Researcher: The target is a DUF1801 domain-containing protein from Leeia: MITPPSAAVLDWLARWPEPCATLLLQLRVQLLDAQPLQERLNLGWQGLAFHHATAGYVCGLFPQRDGAVHLLFEHGVELHDPQQRLLGDGKRCRHLRFETTDDVAGDELLGWLAEAVAIGQARKRR

The starting nanobody, numbered sequentially along its chain, is: QVQLVESGGGLVQPGGSLRLSCAASGISFDIFYMGWYRQAPGKQRELVARSFGSVNIKYADSVKGRFTISRDNDKSTVYLQMNSLKPEDTAVYYCNIGYIDLNLKKVGTSWGQGTQVTVSS

Structure prediction before any mutation:
């Protein structure tokens, strides 16, 4: 099922504002519960990356110095987002910003995650 | 919800030792952070010792070398060993944990009710 975070992940989170740890770990639980992802700590990015066996890099969790956490989708511009809820202005990635654990909710997040996996799988088959 | 019960406080003479315990009641969960805070009369609550996992430990300057935070995961218990106690260590001591409940798929924090430590001749 879902495994506990590694010592390396916890040591990394200790370098960030305290609200980041609870918030990121809650998001981690939801992501790992929803899709078969492999987490990889990337100290160069300062993020926790999530890979899928057939989709590659799907999304990542990035703590912020103000205590928030961003959930970034690698191919976020391709996600169905008619109400423009996803943030960012880059050519490929989009993100959601979470400031409290109350923000961590909903079928919409799970829907975007499933779509992100499917997009990654389709891109790998090209 | 996780509930915490602190114990091990009391009255001790300067130079003495106490071991505070903080027992977490709950079934299967992982503690990702633990800390001890204290509050003296008329002062704000301050950090005493904090641990993220087993290797990232921070102590207040006033207690370094005298206090040691530790845990027993089998008993879901957090400890604060306090040696060489001084009158300025007198305060109510609170434990605080961050926890992951994988069965409920929930992450949160919890505070204890506090235990009094008094250091006087």
């Amino acid at each position: 099922m879902i495994t506990p975070p590694s010592a390396a992940v916890l040591d990394w989170l200790a370098r960030w504002p305290e609200p980041c740890a609870t918030l990121l770990l809650q998001l981690r639980v939801q992501l790992l519960d929803a899709q078969p992802l492999q987490e990889r700590l990337n100290l160069g990015w300062q993020g926790l990356a999530f890979h899928h066996a057939t989709a590659g890099y799907v999304c990542g969790l990035f703590p912020q110095r103000d205590g928030a956490v961003h959930l970034l989708f690698e191919h976020g511009v391709e996600l169905h987002d008619p109400q423009q809820r996803l943030l960012g202005d880059g050519k490929r990635c989009r993100h959601l910003r979470f400031e409290t654990t109350d923000d961590v909710a909903g079928d919409e997040l799970l829907g975007w995650l499933a779509e992100a996996v499917a997009i990654g799988q389709a891109r790998k088959r090209r | 919800q996780v509930q915490l019960v602190e114990s091990g406080g009391g009255l001790v003479q300067p130079g003495g030792s106490l071991r505070l315990s903080c027992a977490a009641s709950g079934i299967s969960f992982d503690i990702f952070y633990m800390g001890w805070y204290r509050q003296a009369p008329g002062k704000q609550r301050e950090l005493v010792a904090r641990s993220f996992g087993s290797v990232n430990i921070k102590y207040a300057d006033s207690v370094k070398g005298r206090f040691t935070i530790s845990r027993d995961n089998d008993k879901s218990t957090v400890y604060l060993q306090m040696n060489s106690l001084k009158p300025e260590d007198t305060a109510v001591y609170y434990c605080n944990i961050g926890y992951i409940d994988l069965n409920l798929k929930k992450v949160g924090t919890s505070w204890g009710q506090g235990t009094q430590v008094t250091v006087s001749s």

Modeller: None of these binders has been made or tested; all structures and binding effects are predictions.

Researcher: Does Val55Ile, in the nanobody's CDR2, weaken binding?

Modeller: No, predicted binding looks unaffected. Valine only grazes the target's Asp11, while the longer isoleucine rests against it to no clear benefit. The starting design remains our template, the best so far.

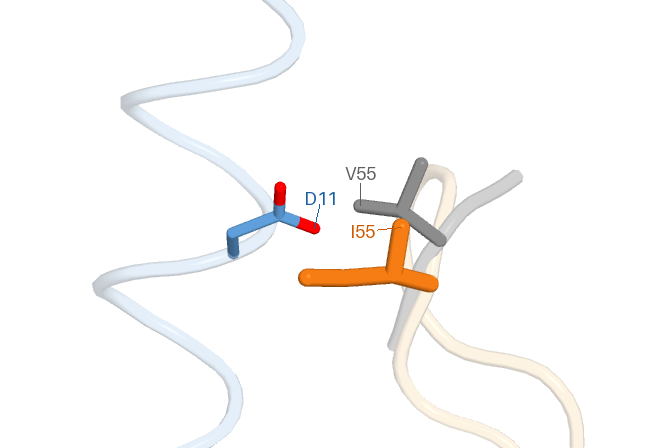
Val55Ile beside target Asp11, with the old side chain gray, the new one orange and target residues blue. The close-ups each come from a single predicted structure, whose polar contacts are dashed; the text follows the consensus of the predictions, so the two can differ.

Researcher: Does Arg50Pro undermine what the template already does well?

Modeller: Yes, predicted binding is far worse. Arg50 in CDR2 forms a salt bridge with the target's Glu18. The variant has no reliable pose, but proline removes the charge and may also distort the backbone.

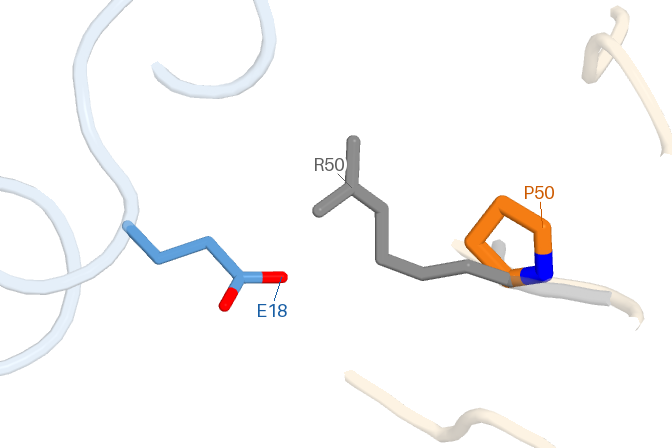
Arg50Pro near target Glu18, with the variant overlaid on the earlier design's pose.

Researcher: Would I regret ordering Gly53Val/Val107Thr?

Modeller: Probably; expected binding falls sharply. Gly53 in CDR2 brushes the target's Leu10. Val107 in CDR3 lies against target Thr22, Leu25 and Gln26, with a backbone hydrogen bond to the last. The variant cannot be placed with confidence. Crowding at 53 or polarity at 107 could be responsible.

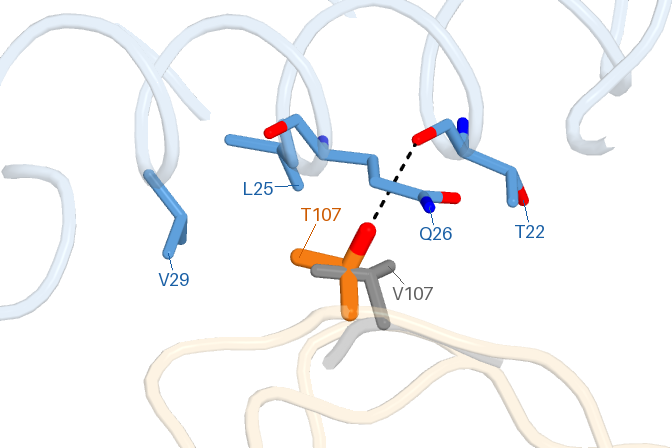
Val107Thr with target Thr22, Leu25, Gln26 and Val29.

Researcher: Is Lys106Thr a better binder, a worse one, or equivalent?

Modeller: A worse one, as modelled, with an uncertain pose. Lys106 in CDR3 only skims the target's Gln26, so its contacts don't explain the loss.

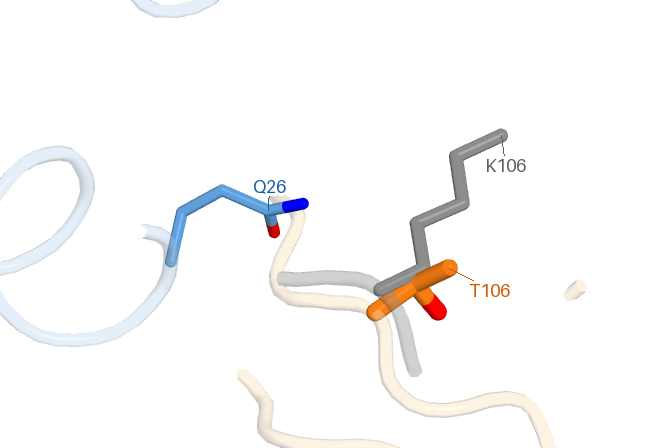
Lys106Thr beside target Gln26.

Researcher: Is Asn56Tyr favourable or unfavourable for binding?

Modeller: Neither; it is predicted to be neutral. Both side chains at this CDR2 position lean on the target's Ala14. The binder's Ser54 gains hydrogen bonds to target Asp11, and its Ile100 reaches target Leu25, without evident advantage.

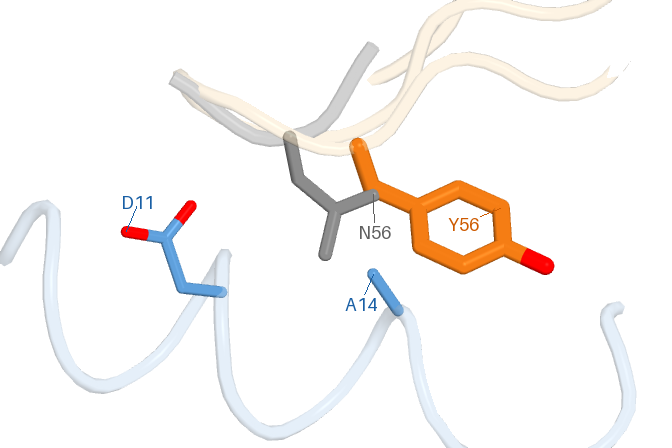
Asn56Tyr with target Asp11 and Ala14.

Researcher: What is expected of Phe32Tyr/Gly108Tyr relative to the template?

Modeller: Binding is expected to be impaired. Phe32 in CDR1 nestles among the target's Leu10, Thr22 and Leu25, while Gly108 in CDR3 just reaches that threonine. No dependable pose emerges for the variant. A hydroxyl in a largely nonpolar patch or a bulky ring replacing glycine might be the cause.

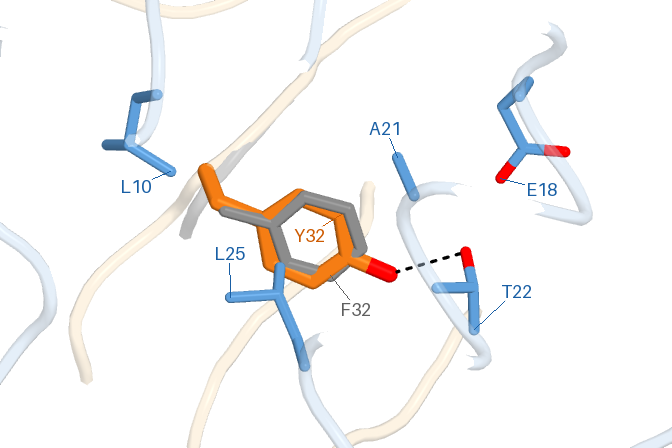
Phe32Tyr with target Leu10, Glu18, Ala21, Thr22 and Leu25.

Researcher: Does Gly108Asn weaken binding?

Modeller: Yes, the predicted loss is large. Glycine hardly contacts the target's Thr22, yet asparagine leaves the pose unresolved. There may be no room for a side chain, or the loop may need glycine's flexibility.

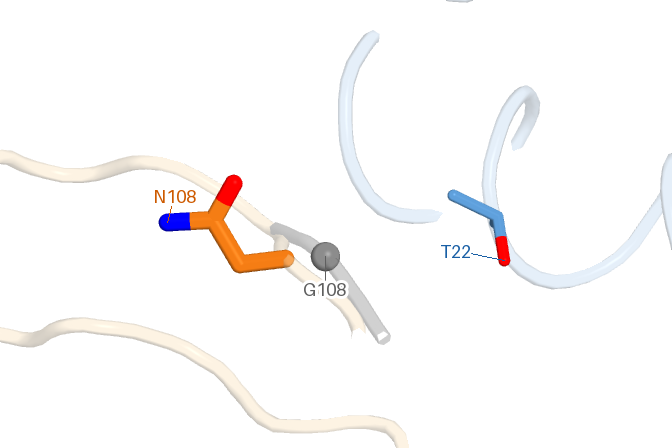
Gly108Asn beside target Thr22.

Researcher: Does Asp30Phe undermine the template's hold on the target?

Modeller: No, it is predicted to strengthen it. Aspartate at this CDR1 position meets only the target's Pro4, whereas phenylalanine covers Pro4, Pro5 and Leu10. That nonpolar patch probably suits a ring better than a charge. The gain comes despite binder Phe32, Leu102 and Val107 losing contact with target Leu10, Pro4 and Thr22, respectively. This variant becomes the template.

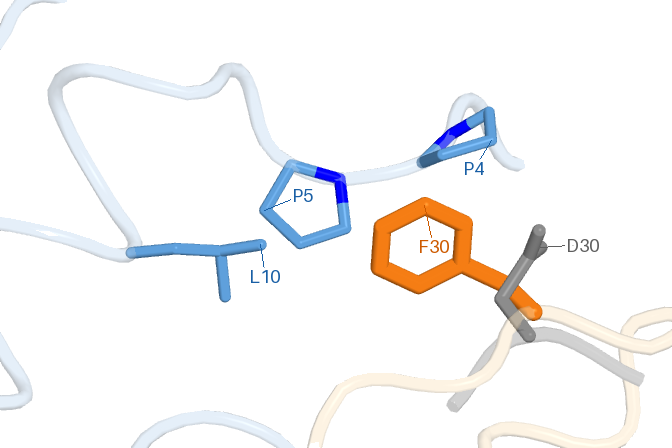
Asp30Phe with target Pro4, Pro5 and Leu10.

Researcher: Is Ser54Gly a swap I'd regret, binding-wise?

Modeller: Not really; computed binding is about the same. In this template, Ser54 in CDR2 makes hydrogen bonds to the target's Asp11. Glycine loses them, while binder Lys105 picks up target Ile2. Those bonds seem dispensable, but the template keeps serine.

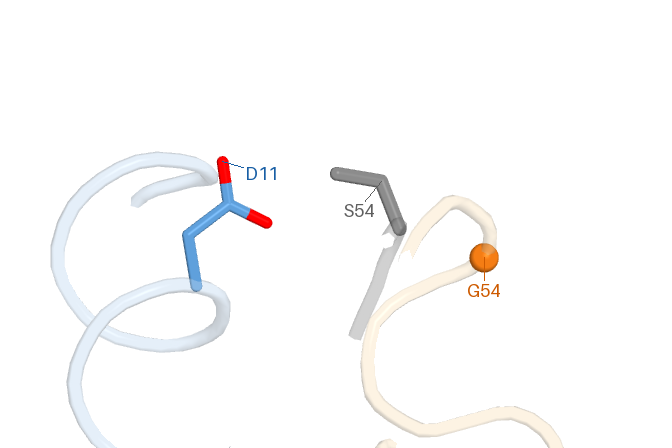
Ser54Gly beside target Asp11.

Researcher: How does Ser54Gln/Val107Ala rate: better, worse or equivalent?

Modeller: Worse, by prediction. Glutamine loses the hydrogen bonds to the target's Asp11. Alanine still meets target Leu25 and Gln26, but the backbone bond to Gln26 goes and the pose shifts. Since glycine is tolerated at 54, I suspect the smaller side chain at 107, though neither swap is isolated.

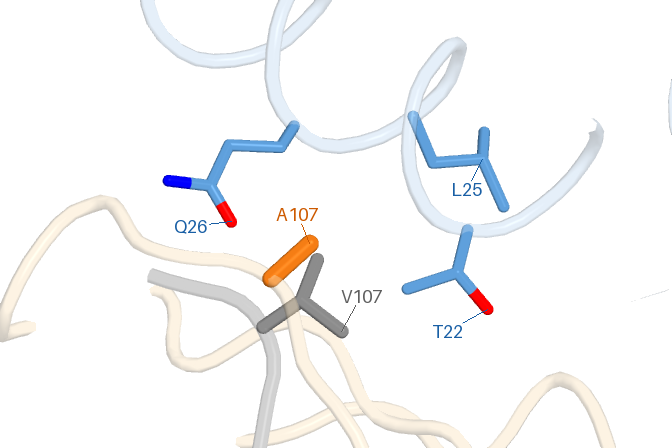
Val107Ala with target Thr22, Leu25 and Gln26.

Researcher: Would you call Lys105Thr favourable or unfavourable?

Modeller: Unfavourable for predicted binding. Lys105 in CDR3 lies along the target's Val29 and forms a salt bridge with its Asp33. Threonine keeps no lasting contact, presumably because it lacks both the reach and the charge.

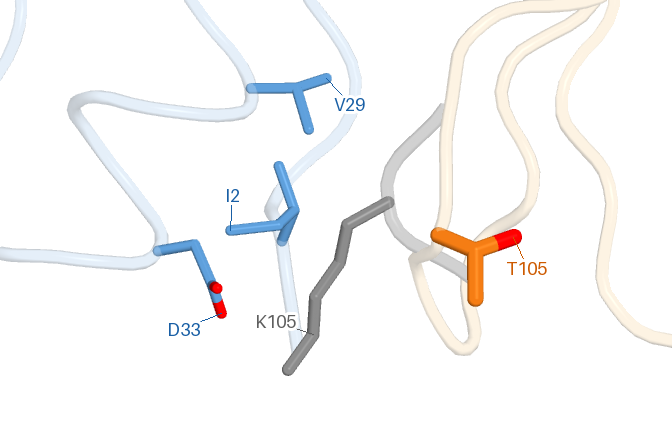
Lys105Thr with target Ile2, Val29 and Asp33.

Researcher: How is Tyr33Arg expected to compare with the template?

Modeller: Predicted binding is greatly improved. Tyrosine at this CDR1 position sits against the target's Glu18. Arginine keeps that contact and adds a salt bridge, while binder Lys105 gains target Ile2. Pairing with the acidic side chain is the likely reason for the improvement. This is the new template.

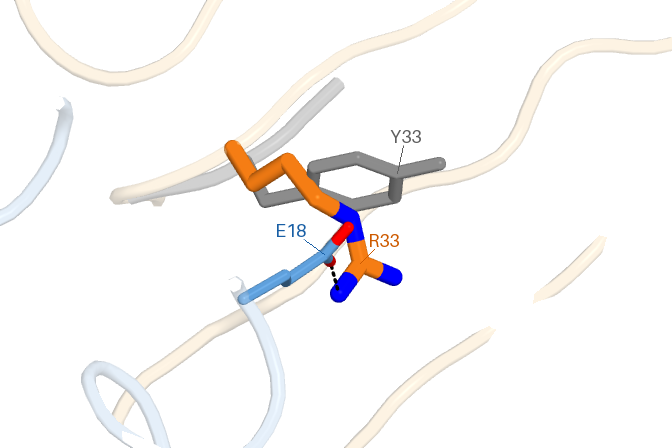
Tyr33Arg beside target Glu18.

Researcher: Does Met34Val/Leu102Phe weaken binding?

Modeller: No, modelled binding is stronger. In CDR3, Leu102 touches only the target's Ile2, while phenylalanine spreads over Ile2, Thr3 and Pro4. Position 34 in CDR1 has no persistent target contact either way, and binder Ser54 loses its backbone bond to target Asp11. The broader ring plausibly helps, though an indirect effect of Val34 is possible. Both swaps enter the template.

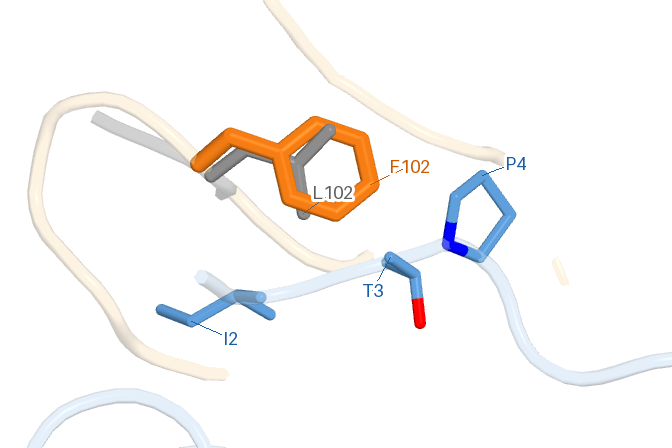
Leu102Phe with target Ile2, Thr3 and Pro4.

Researcher: Does Asn56Glu undercut what this template does well?

Modeller: No, it keeps pace in the predictions. Glutamate has a lighter touch on the target's Ala14 than asparagine does, and binder Ser54 regains its backbone bond to target Asp11. Position 56 appears tolerant, and the template is unchanged.

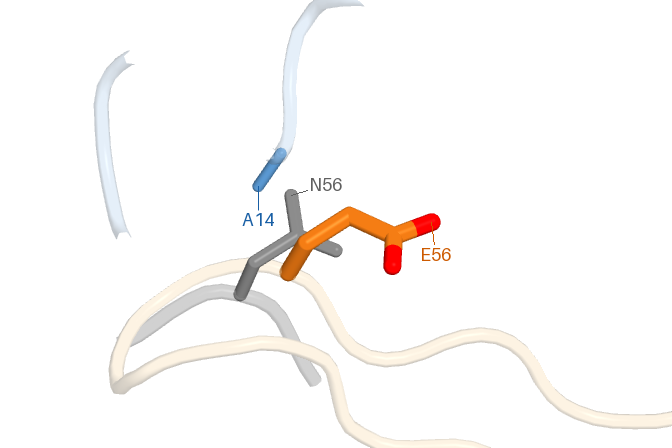
Asn56Glu beside target Ala14.

Researcher: Would I be sorry to order Phe30Ile/Phe52Ser?

Modeller: Probably; predicted binding gets much worse. Ile30 keeps the target's Pro4 but gives up Pro5 and Leu10. Phe52 in CDR2 covers target Leu10, Leu13, Ala14 and Ala21, whereas serine merely grazes Asp11 and Ala14. Binder Phe102 also loses target Thr3, and new contacts elsewhere with target Asp11, Thr22 and Leu25 don't compensate. Lost hydrophobic packing is the likely cause, with each swap's share unknown.

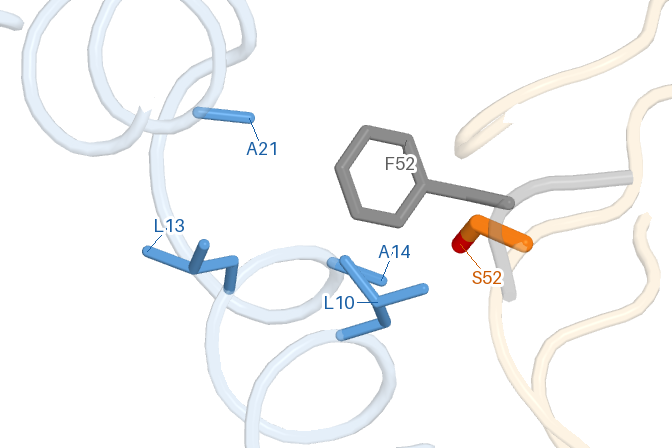
Phe52Ser with target Leu10, Leu13, Ala14 and Ala21.

Researcher: Does Phe30Ser give a better, worse or equivalent binder?

Modeller: A worse binder is predicted. Serine retains the target's Pro4 but loses Pro5 and Leu10. Aspartate, isoleucine and serine all reach only that one proline, which suggests it takes a large side chain to span the patch.

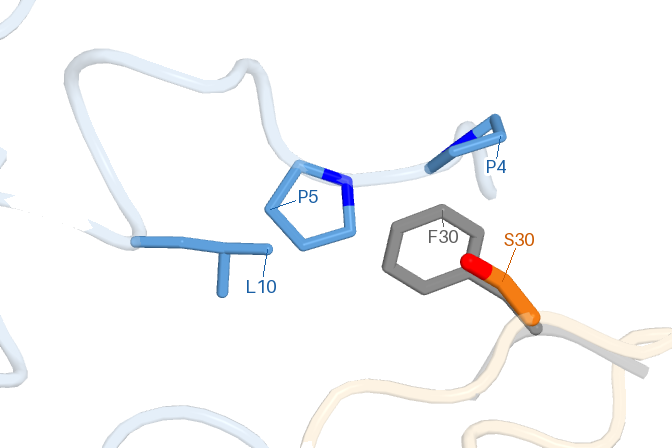
Phe30Ser with target Pro4, Pro5 and Leu10.

Researcher: Which design is best overall?

Modeller: The one carrying Asp30Phe/Tyr33Arg/Met34Val/Leu102Phe, which has a confidently modelled interface and is predicted to bind far better than the start: QVQLVESGGGLVQPGGSLRLSCAASGISFFIFRVGWYRQAPGKQRELVARSFGSVNIKYADSVKGRFTISRDNDKSTVYLQMNSLKPEDTAVYYCNIGYIDFNLKKVGTSWGQGTQVTVSS

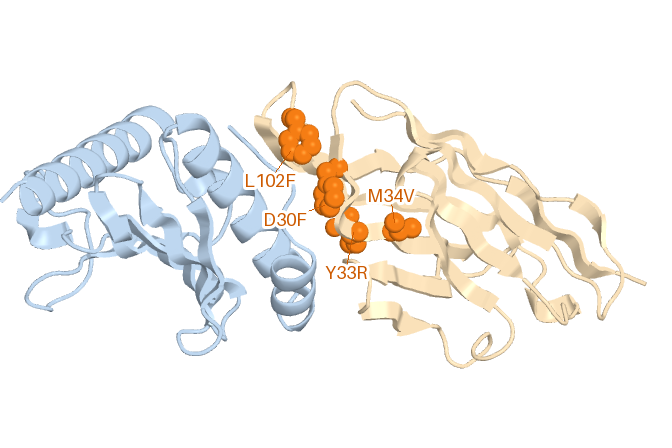
The whole final complex, with the target pale blue, the binder pale orange and side chains that differ from the start as orange spheres.

Researcher: What does this target want from a binder?

Modeller: The predictions favour aromatic rings over the target's N-terminal loop and the neighbouring helical surface. Binder Phe30 spans target Pro4, Pro5 and Leu10. Binder Phe102 covers target Ile2 through Pro4, and binder Phe52 sits on target Leu10, Leu13, Ala14 and Ala21, though the evidence for these two comes from paired swaps. The same caution applies to keeping the binder's nonpolar Phe32 and Val107 against target Leu25.

They also favour long, positive side chains facing two of the target's acidic residues: binder Arg33 for Glu18 and binder Lys105 for Asp33.

The single swaps at binder positions 54 to 56 make little predicted difference. The things to avoid are proline in place of Arg50, a larger residue in place of Gly108, threonine in place of Lys105 or Lys106, and a small side chain at 30. As positions 106 and 108 suggest, a residue with little target contact is not necessarily free to change.